The target is a BACON domain-containing protein from the bacterial family Weeksellaceae, and the sequence used here may be just one domain of it.

Target: MNFTLPLIASIAILSVFSSCKEREEDPNESLSVAFTVQATPGVKIKSVVTQVGTVQSTKFNVPGTTWSSEPQIVNTSQGAVHLASTAEGTGADSRLIVRIFVNGEQKAVDTANGINLMAKTVVDFNK

The site spans target strands, including S30 to Q38, T66 to S68, I73 and F101, and the loops holding E70, P71, N103 and G104. The binder is a nanobody, numbered sequentially along its chain.

Starting nanobody: DVQLQASGGGSVQAGGSLRLSCVASQNLSRFSALGWYRQVPGSQRERVALILGSFIDYAGSVEGRFTISRDNAKNSIYLQMNNLKPEDSAVYYCRALSRGDYWGQGTQVTVSS

Here is the predicted structure of the unmutated complex.
Amino acid sequence: MNFTLPLIASIAILSVFSSCKEREEDPNESLSVAFTVQATPGVKIKSVVTQVGTVQSTKFNVPGTTWSSEPQIVNTSQGAVHLASTAEGTGADSRLIVRIFVNGEQKAVDTANGINLMAKTVVDFNK
Amino acid sequence: DVQLQASGGGSVQAGGSLRLSCVASQNLSRFSALGWYRQVPGSQRERVALILGSFIDYAGSVEGRFTISRDNAKNSIYLQMNNLKPEDSAVYYCRALSRGDYWGQGTQVTVSS
Repeated sequence: MNFTLPLIASIAILSVFSSCKEREEDPNESLSVAFTVQATPGVKIKSVVTQVGTVQSTKFNVPGTTWSSEPQIVNTSQGAVHLASTAEGTGADSRLIVRIFVNGEQKAVDTANGINLMAKTVVDFNK
Repeated sequence: DVQLQASGGGSVQAGGSLRLSCVASQNLSRFSALGWYRQVPGSQRERVALILGSFIDYAGSVEGRFTISRDNAKNSIYLQMNNLKPEDSAVYYCRALSRGDYWGQGTQVTVSS
């Protein structure tokens, strides 16, 4: 057995460094994506912007302190998914949290604190 | 392939309670999202309750009255529906999402005034 191994034997040794190297023979795959926005009591969520590839969606004046998108199937050929939200807090302890879930796992998060709240995050499928 | 079997629907008077159940053919931990949706004839299916990892979201019209839950040992998703109103009458569908999007066959809920 021949090793193309200098690179691949790094496998045996260096699987320590990279917990999970997927075999990427399939450069595009379908993933589930969901976006969530969460805020502390009294915060007014002013906008939620989601973007899947080049397609953007905006919601204004979201009622309540929580919001979630419909979960959707996204192909990695779309490049990336983005989430941004703005909100108005009631004081220094007010918080706005934005999250992106991919295949049910939180893959990106951002938190803002204060009165003028803005949080944004991204999952880039090209990495 | 994933199969979802919904049950627990029926007829109740306003103010009553029902518990819907949905049994999955696979372990629930394999799904990224689990939910309950409902549809009246002639309308679009609407989301009632959603589990996304640790995040749970409810439609405003059912918040405080309905509770979604799961039992991984039984591969089951539940919707506890309390203080039912006539406008809650619909066919209720469970949903599980992973790489594919799977729906139960529906269970009818009818609330009479």

At the start, binder Y37, R47 and R95 surround target E70, while binder A33, L50 and L97 rest on target P71. Every structure and binding outcome here is computed, not measured. All mutations are in the binder.

## Design 1: D57->R/R95->A

Binder D57 hydrogen-bonds to target S68, and R95 forms a salt bridge with target E70 and a hydrogen bond to the P71 backbone. The mutant ranks far lower than the start, with no reliable pose. Losing the positive charge beside E70 is a plausible cause, as is reversing the charge at 57.

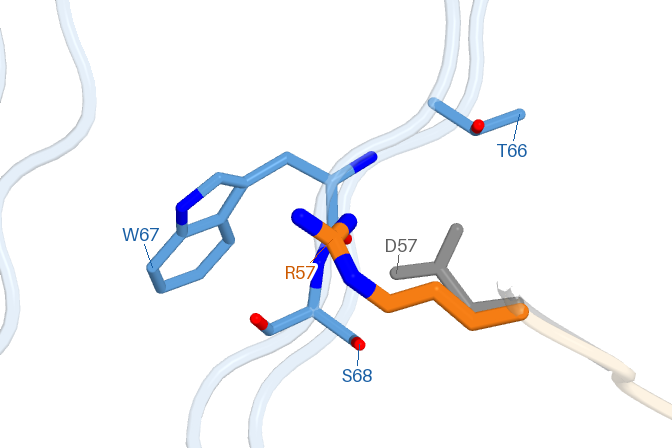
D57->R laid onto the earlier pose near target T66, W67 and S68, with the old side chain gray, the new one orange and target residues blue. Dashes in these pictures mark polar contacts in a single prediction; the text goes by what most predictions agree on, which may be fewer bonds.

## Design 2: F31->Q/F55->Y/L97->V

Binder F31 has no stable contact, F55 lies on target T36, T66 and S68, and L97 covers target S32, P71 and I73. Predicted affinity rises, making this the best design so far.

Q31 reaches target N103, G104 and E105, and Y55 shifts toward target F101. V97 keeps leucine's partners, while binder positions 97 and 98 gain backbone hydrogen bonds with target S32. The shorter valine may let CDR3 settle closer to that strand.

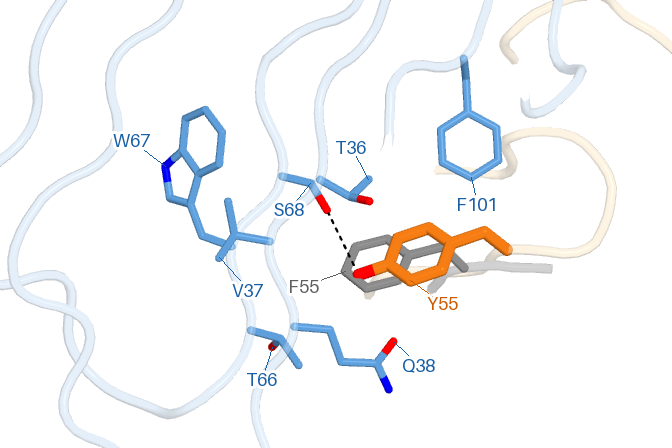
F55->Y among target T36, Q38, T66, S68 and F101.

## Design 3: Q31->F/Y55->F

These mutations undo two of those changes, at Q31 on the target's N103 loop and Y55 on target T36 and F101. Predicted affinity holds about level, and design 2 stays the best so far.

F31 loses the loop, while F55 spreads across target T36, Q38, T66, S68 and F101. Only V97 separates this design from the start, so valine probably supplied much of the earlier gain.

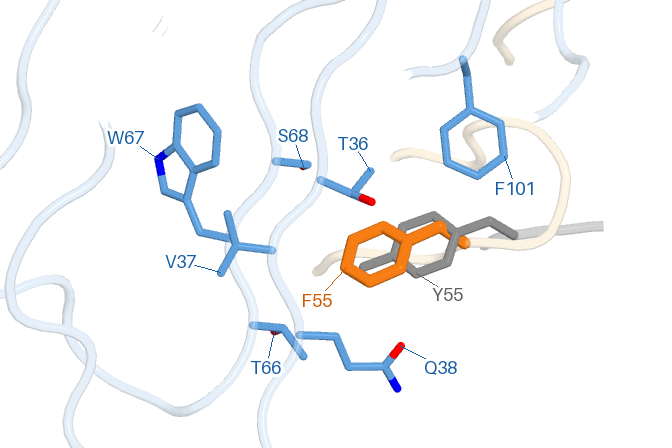
Y55->F beside target T36, Q38, T66, S68 and F101.

## Design 4: L50->N/L52->T/G53->A/Y55->R

In CDR2, L50 touches target P71, L52 touches target A34 and F101, G53 bonds backbone to backbone with target G104, and Y55 covers target T36 and F101. Predicted affinity falls sharply, and no dependable pose emerges. Swapping leucines and a ring for polar or charged groups likely strips the loop of its hydrophobic grip.

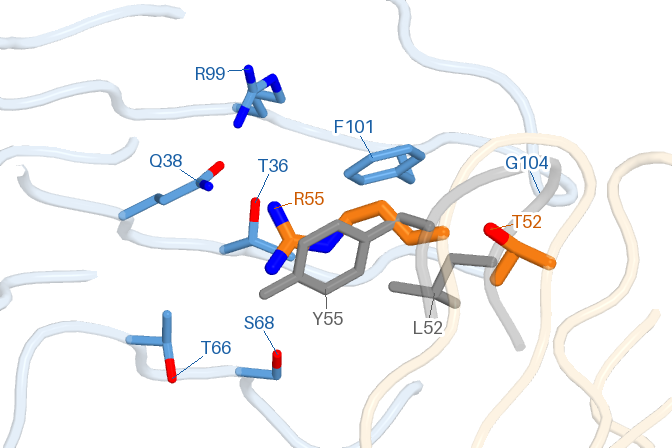
Y55->R and L52->T laid onto the earlier pose near target T36, F101 and G104.

## Design 5: Q31->F/Y55->F/G100->S

Design 3's reversions, at the contacts with target N103 and T36, return with a mutation at binder G100, which grazes target I73. The ranking is essentially unchanged, so design 2 remains the reference. The phenylalanines behave as before and S100 still only brushes I73, suggesting room for a small side chain there.

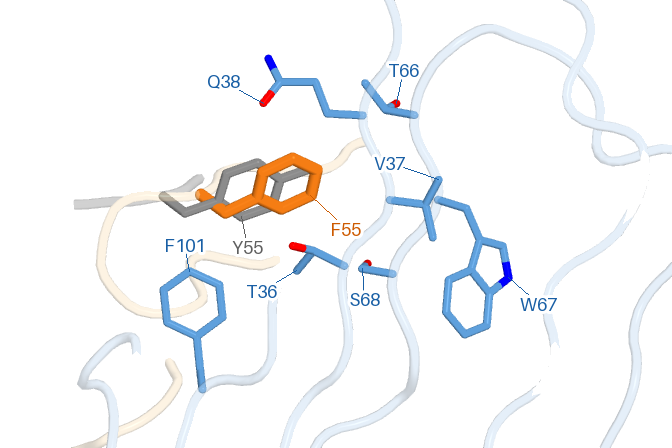
Y55->F with target T36, Q38, T66, S68 and F101.

## Design 6: G53->E/Y55->G

Binder G53 holds the backbone of target G104, and Y55 packs against target T36 and F101. This pair ranks far lower and yields no trustworthy pose. Glycine leaves nothing to cover the strand surface, and glutamate may crowd the loop or repel nearby target E105.

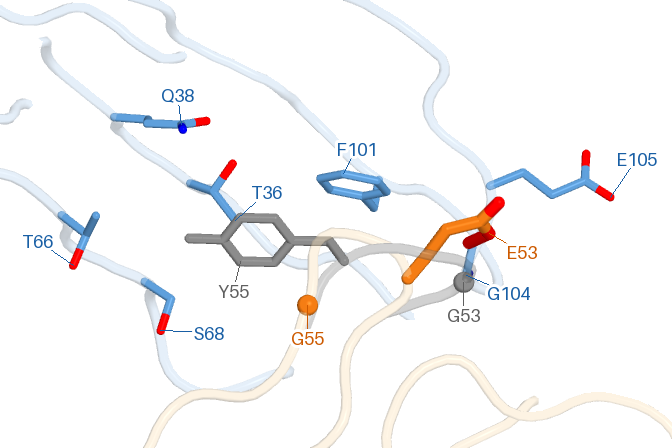
Y55->G and G53->E near target T36, F101, G104 and E105.

## Design 7: G53->A/R99->L

Binder G53, the partner of target G104, changes along with R99, which skims target S30 and I73. Predicted affinity decreases.

A53 keeps the backbone bond and L99 stays peripheral, but binder V97 and S98 lose their hold on target S32. The contacts do not reveal which mutation is responsible.

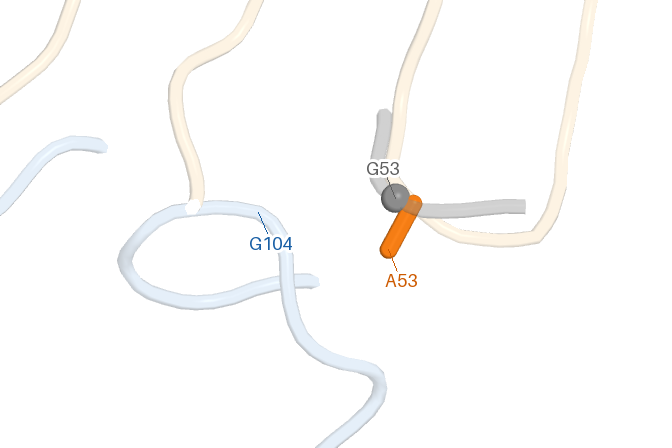
G53->A next to target G104.

## Design 8: L50->F/L52->G/Y55->W

Binder L50 sits on target P71, L52 on target A34 and F101, and Y55 on target T36 and F101. The design ranks much lower.

F50 still meets P71, but G52 barely reaches the target, and W55 moves onto A34 and F101, leaving T36. A larger ring apparently cannot make up for the missing side chain at 52, though the rings could be costly themselves.

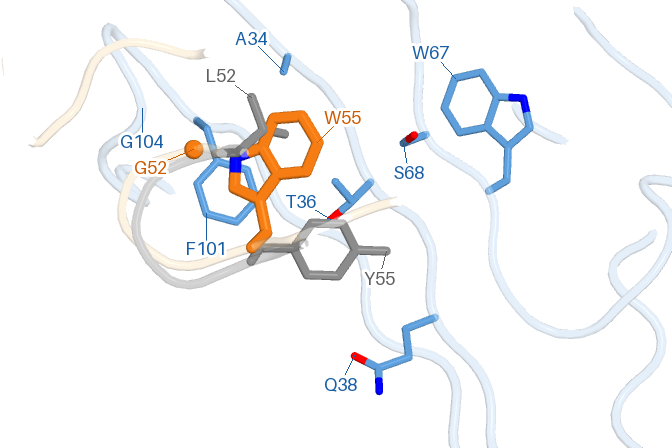
Y55->W and L52->G around target A34, T36, F101 and G104.

## Design 9: Q31->F/G53->S/Y55->F/V97->R

Binder Q31 and G53 engage the target's G104 loop, Y55 lies on target T36 and F101, and V97 covers target S32, P71 and I73. Predicted affinity drops steeply.

F31 and S53 largely let go of the loop, F55 packs on T36 and Q38, and R97 packs only on I73. The phenylalanines were tolerated earlier, so suspicion falls on S53 and on R97, whose long, charged side chain seems a poor match for P71.

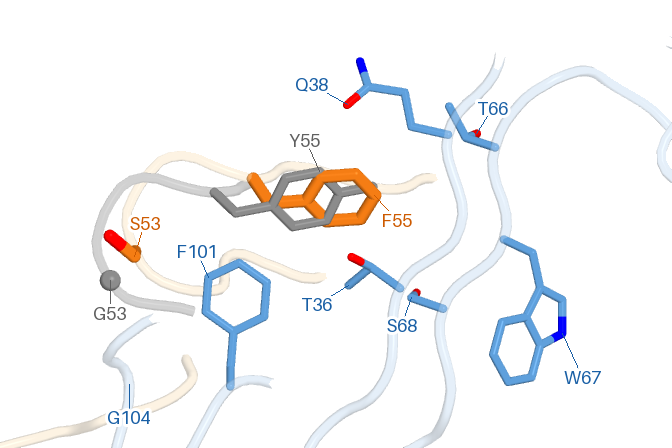
Y55->F and G53->S near target T36, Q38, F101 and G104.

## Design 10: A33->V/Y55->F/V97->L/R99->G

Binder A33 and V97 share target P71, Y55 rests on target T36 and F101, and R99 lies at the rim near target I73. The mutant ranks far lower, without a credible pose. F55 and L97 both docked in the starting design, which points toward V33 crowding P71 or G99 loosening CDR3.

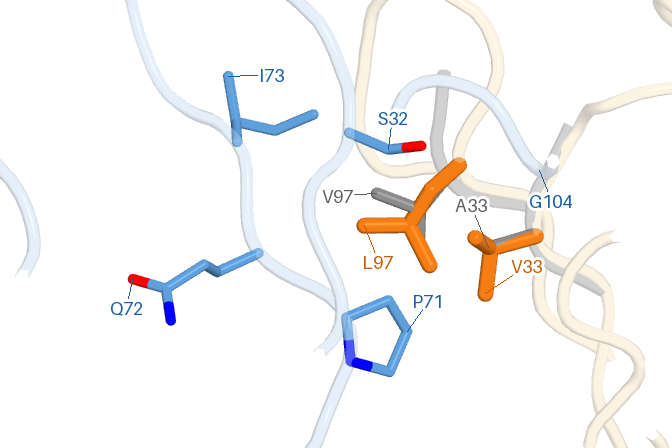
V97->L and A33->V laid onto the earlier pose near target S32, P71 and I73.

## Design 11: S32->R/L52->M/R95->K/G100->A

Binder S32 grazes target N103 and G104, L52 packs on target A34 and F101, R95 pairs with target E70, and G100 brushes target I73. Predicted affinity decreases greatly.

R32 reaches N103, M52 keeps leucine's partners and K95 retains the salt bridge, while backbone bonds to target G104 and S32 disappear. Bulk at 32 or lysine's narrower hydrogen-bonding options could matter, but the contacts explain little of so large a loss.

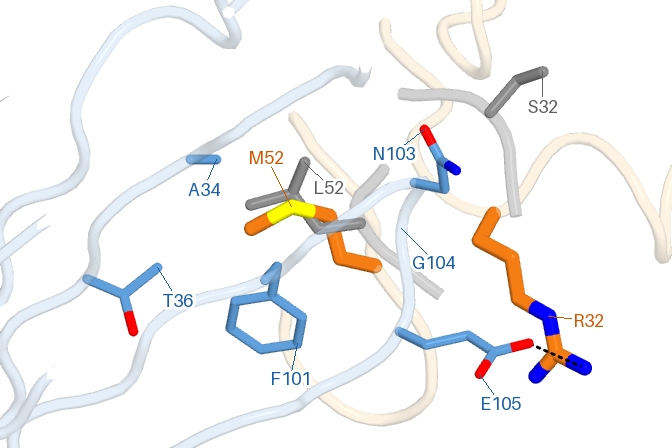
L52->M and S32->R by target A34, F101, N103 and G104.

## Design 12: L50->Y/Y55->W/R95->W/G100->L

Binder L50 contacts target P71, Y55 contacts target T36 and F101, R95 pairs with target E70, and G100 skims target I73. The result ranks far lower, and its pose is unresolved. Tryptophan cannot form the salt bridge, and the added bulk may overfill the interface.

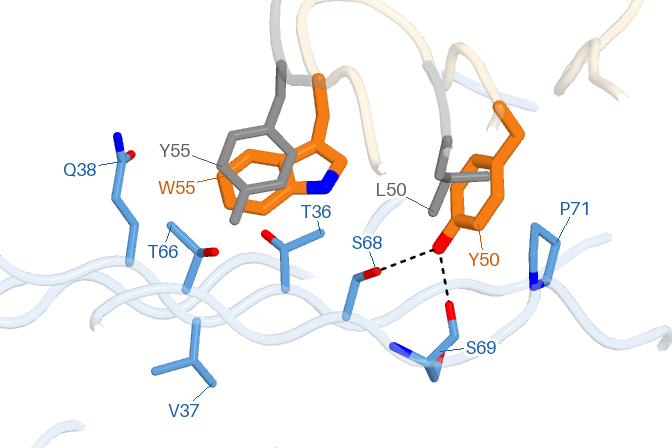
Y55->W and L50->Y near target T36, S68 and P71.

## Design 13: S32->A/L52->I/I56->T/S98->G

Binder S32 lies lightly against target N103 and G104, L52 covers target A34 and F101, I56 has no lasting contact, and S98 bonds to the backbone of target S32. Predicted affinity increases, and this replaces design 2 as the best design so far.

I52 now packs on F101 and G104, and binder D57 gains hydrogen bonds to target T66 and the S68 backbone. A32, T56 and G98 touch little or nothing. CDR2 may simply sit better, though no single mutation can be credited. The backbone bonds from binder 53, 97 and 98 are gone, so they appear dispensable.

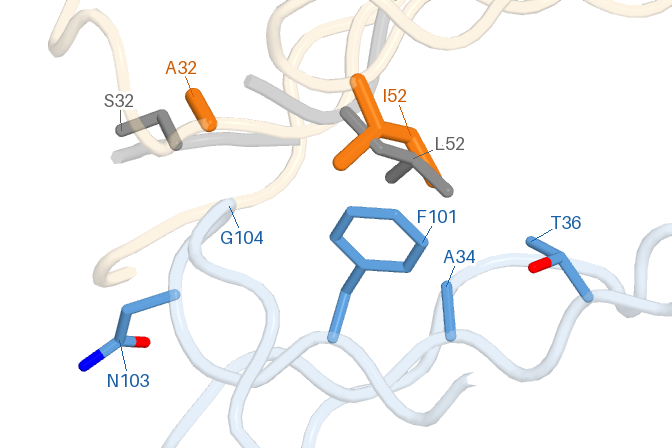
L52->I and S32->A around target A34, F101, N103 and G104.

## Design 14: Y55->I/R95->F

Binder Y55 now covers target T36, Q38 and F101 and hydrogen-bonds to target S68, while R95 still pairs with target E70. Predicted affinity falls a long way, with no convincing pose. Both the flat ring and the salt bridge are removed, and either loss could account for it.

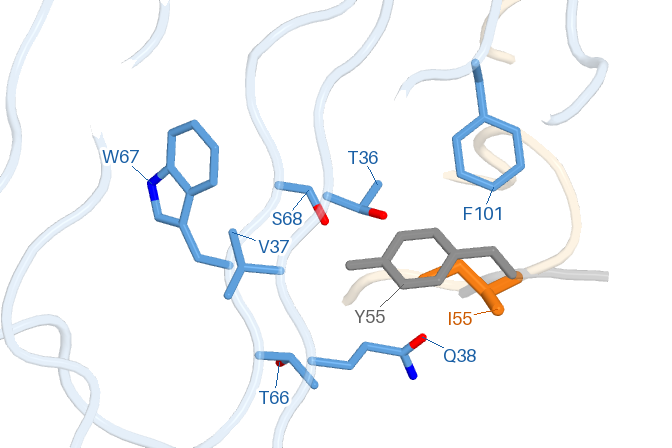
Y55->I laid onto the earlier pose near target T36, Q38, S68 and F101.

## Design 15: Q31->T/Y55->T/V97->S

Binder Q31 grips target N103 to E105, Y55 spans target T36, Q38, S68 and F101, and V97 packs on target P71 and I73. This design ranks much lower.

T31 barely meets the loop, T55 keeps only T36, and S97 hydrogen-bonds to target S32 but leaves I73. Small polar side chains probably bury too little surface, even with the new bond.

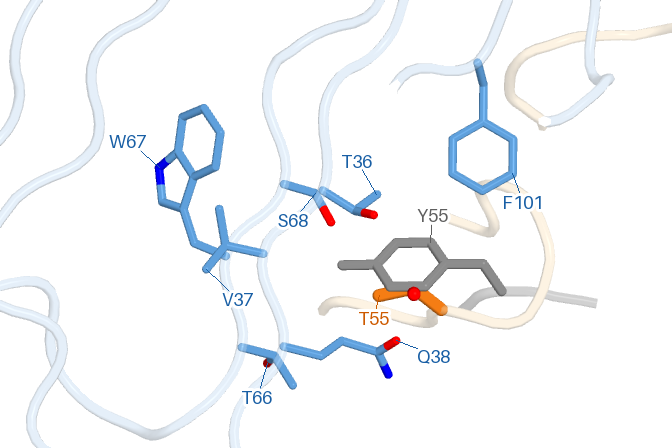
Y55->T among target T36, Q38, S68 and F101.

## Design 16: L34->M/R99->K

Neither binder L34 nor R99 makes a consistent contact in design 13. Predicted affinity rises, and both mutations are kept.

M34 stays off the target and K99 just brushes target S30 and I73. Binder V97 regains its backbone bond to target S32, while Q31 loosens on the G104 loop. These small shifts do not clearly explain the gain, which may be indirect.

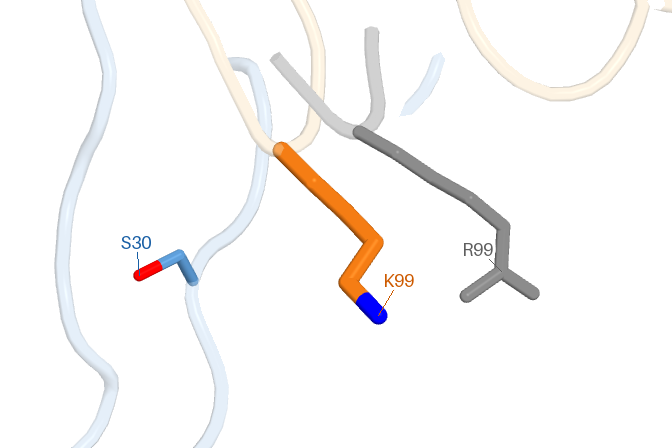
R99->K beside target S30.

## What this target wants

Design 16 is the best overall, ranking far higher than the start with a confidently predicted interface. It combines the mutations of designs 2, 13 and 16.

Final nanobody: DVQLQASGGGSVQAGGSLRLSCVASQNLSRQAAMGWYRQVPGSQRERVALIIGSYTDYAGSVEGRFTISRDNAKNSIYLQMNNLKPEDSAVYYCRAVGKGDYWGQGTQVTVSS

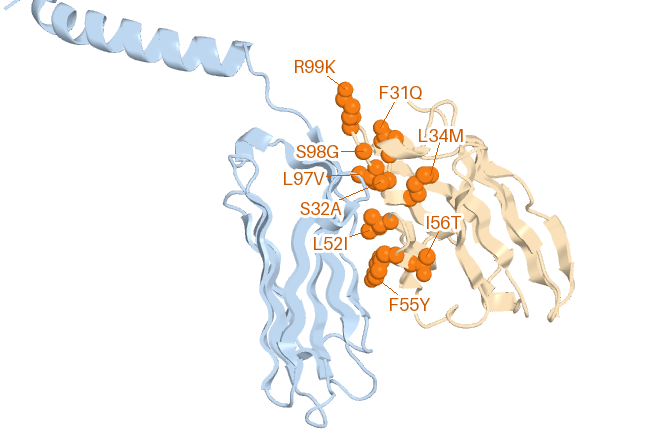
The final complex, with the target pale blue, the binder pale orange and side chains that differ from the start as orange spheres.

The predictions favor a polar anchor around target E70, built from binder Y37, R47 and R95, with binder D57 hydrogen-bonding to target S68 nearby. Around target P71 they favor compact hydrophobic side chains: binder A33, L50 and especially V97, whose benefit is the most clearly isolated. Across target T36, Q38 and F101 they favor tyrosine or phenylalanine at binder 55, with a branched hydrophobic residue at 52 beside F101.

Keep binder 32 small and 53 as glycine. Avoid replacing R95, removing the ring at 55, putting polar or charged groups at 97, or adding bulk around target P71. These warnings come from combined mutations, so they describe patterns in the predictions rather than the cost of any single change.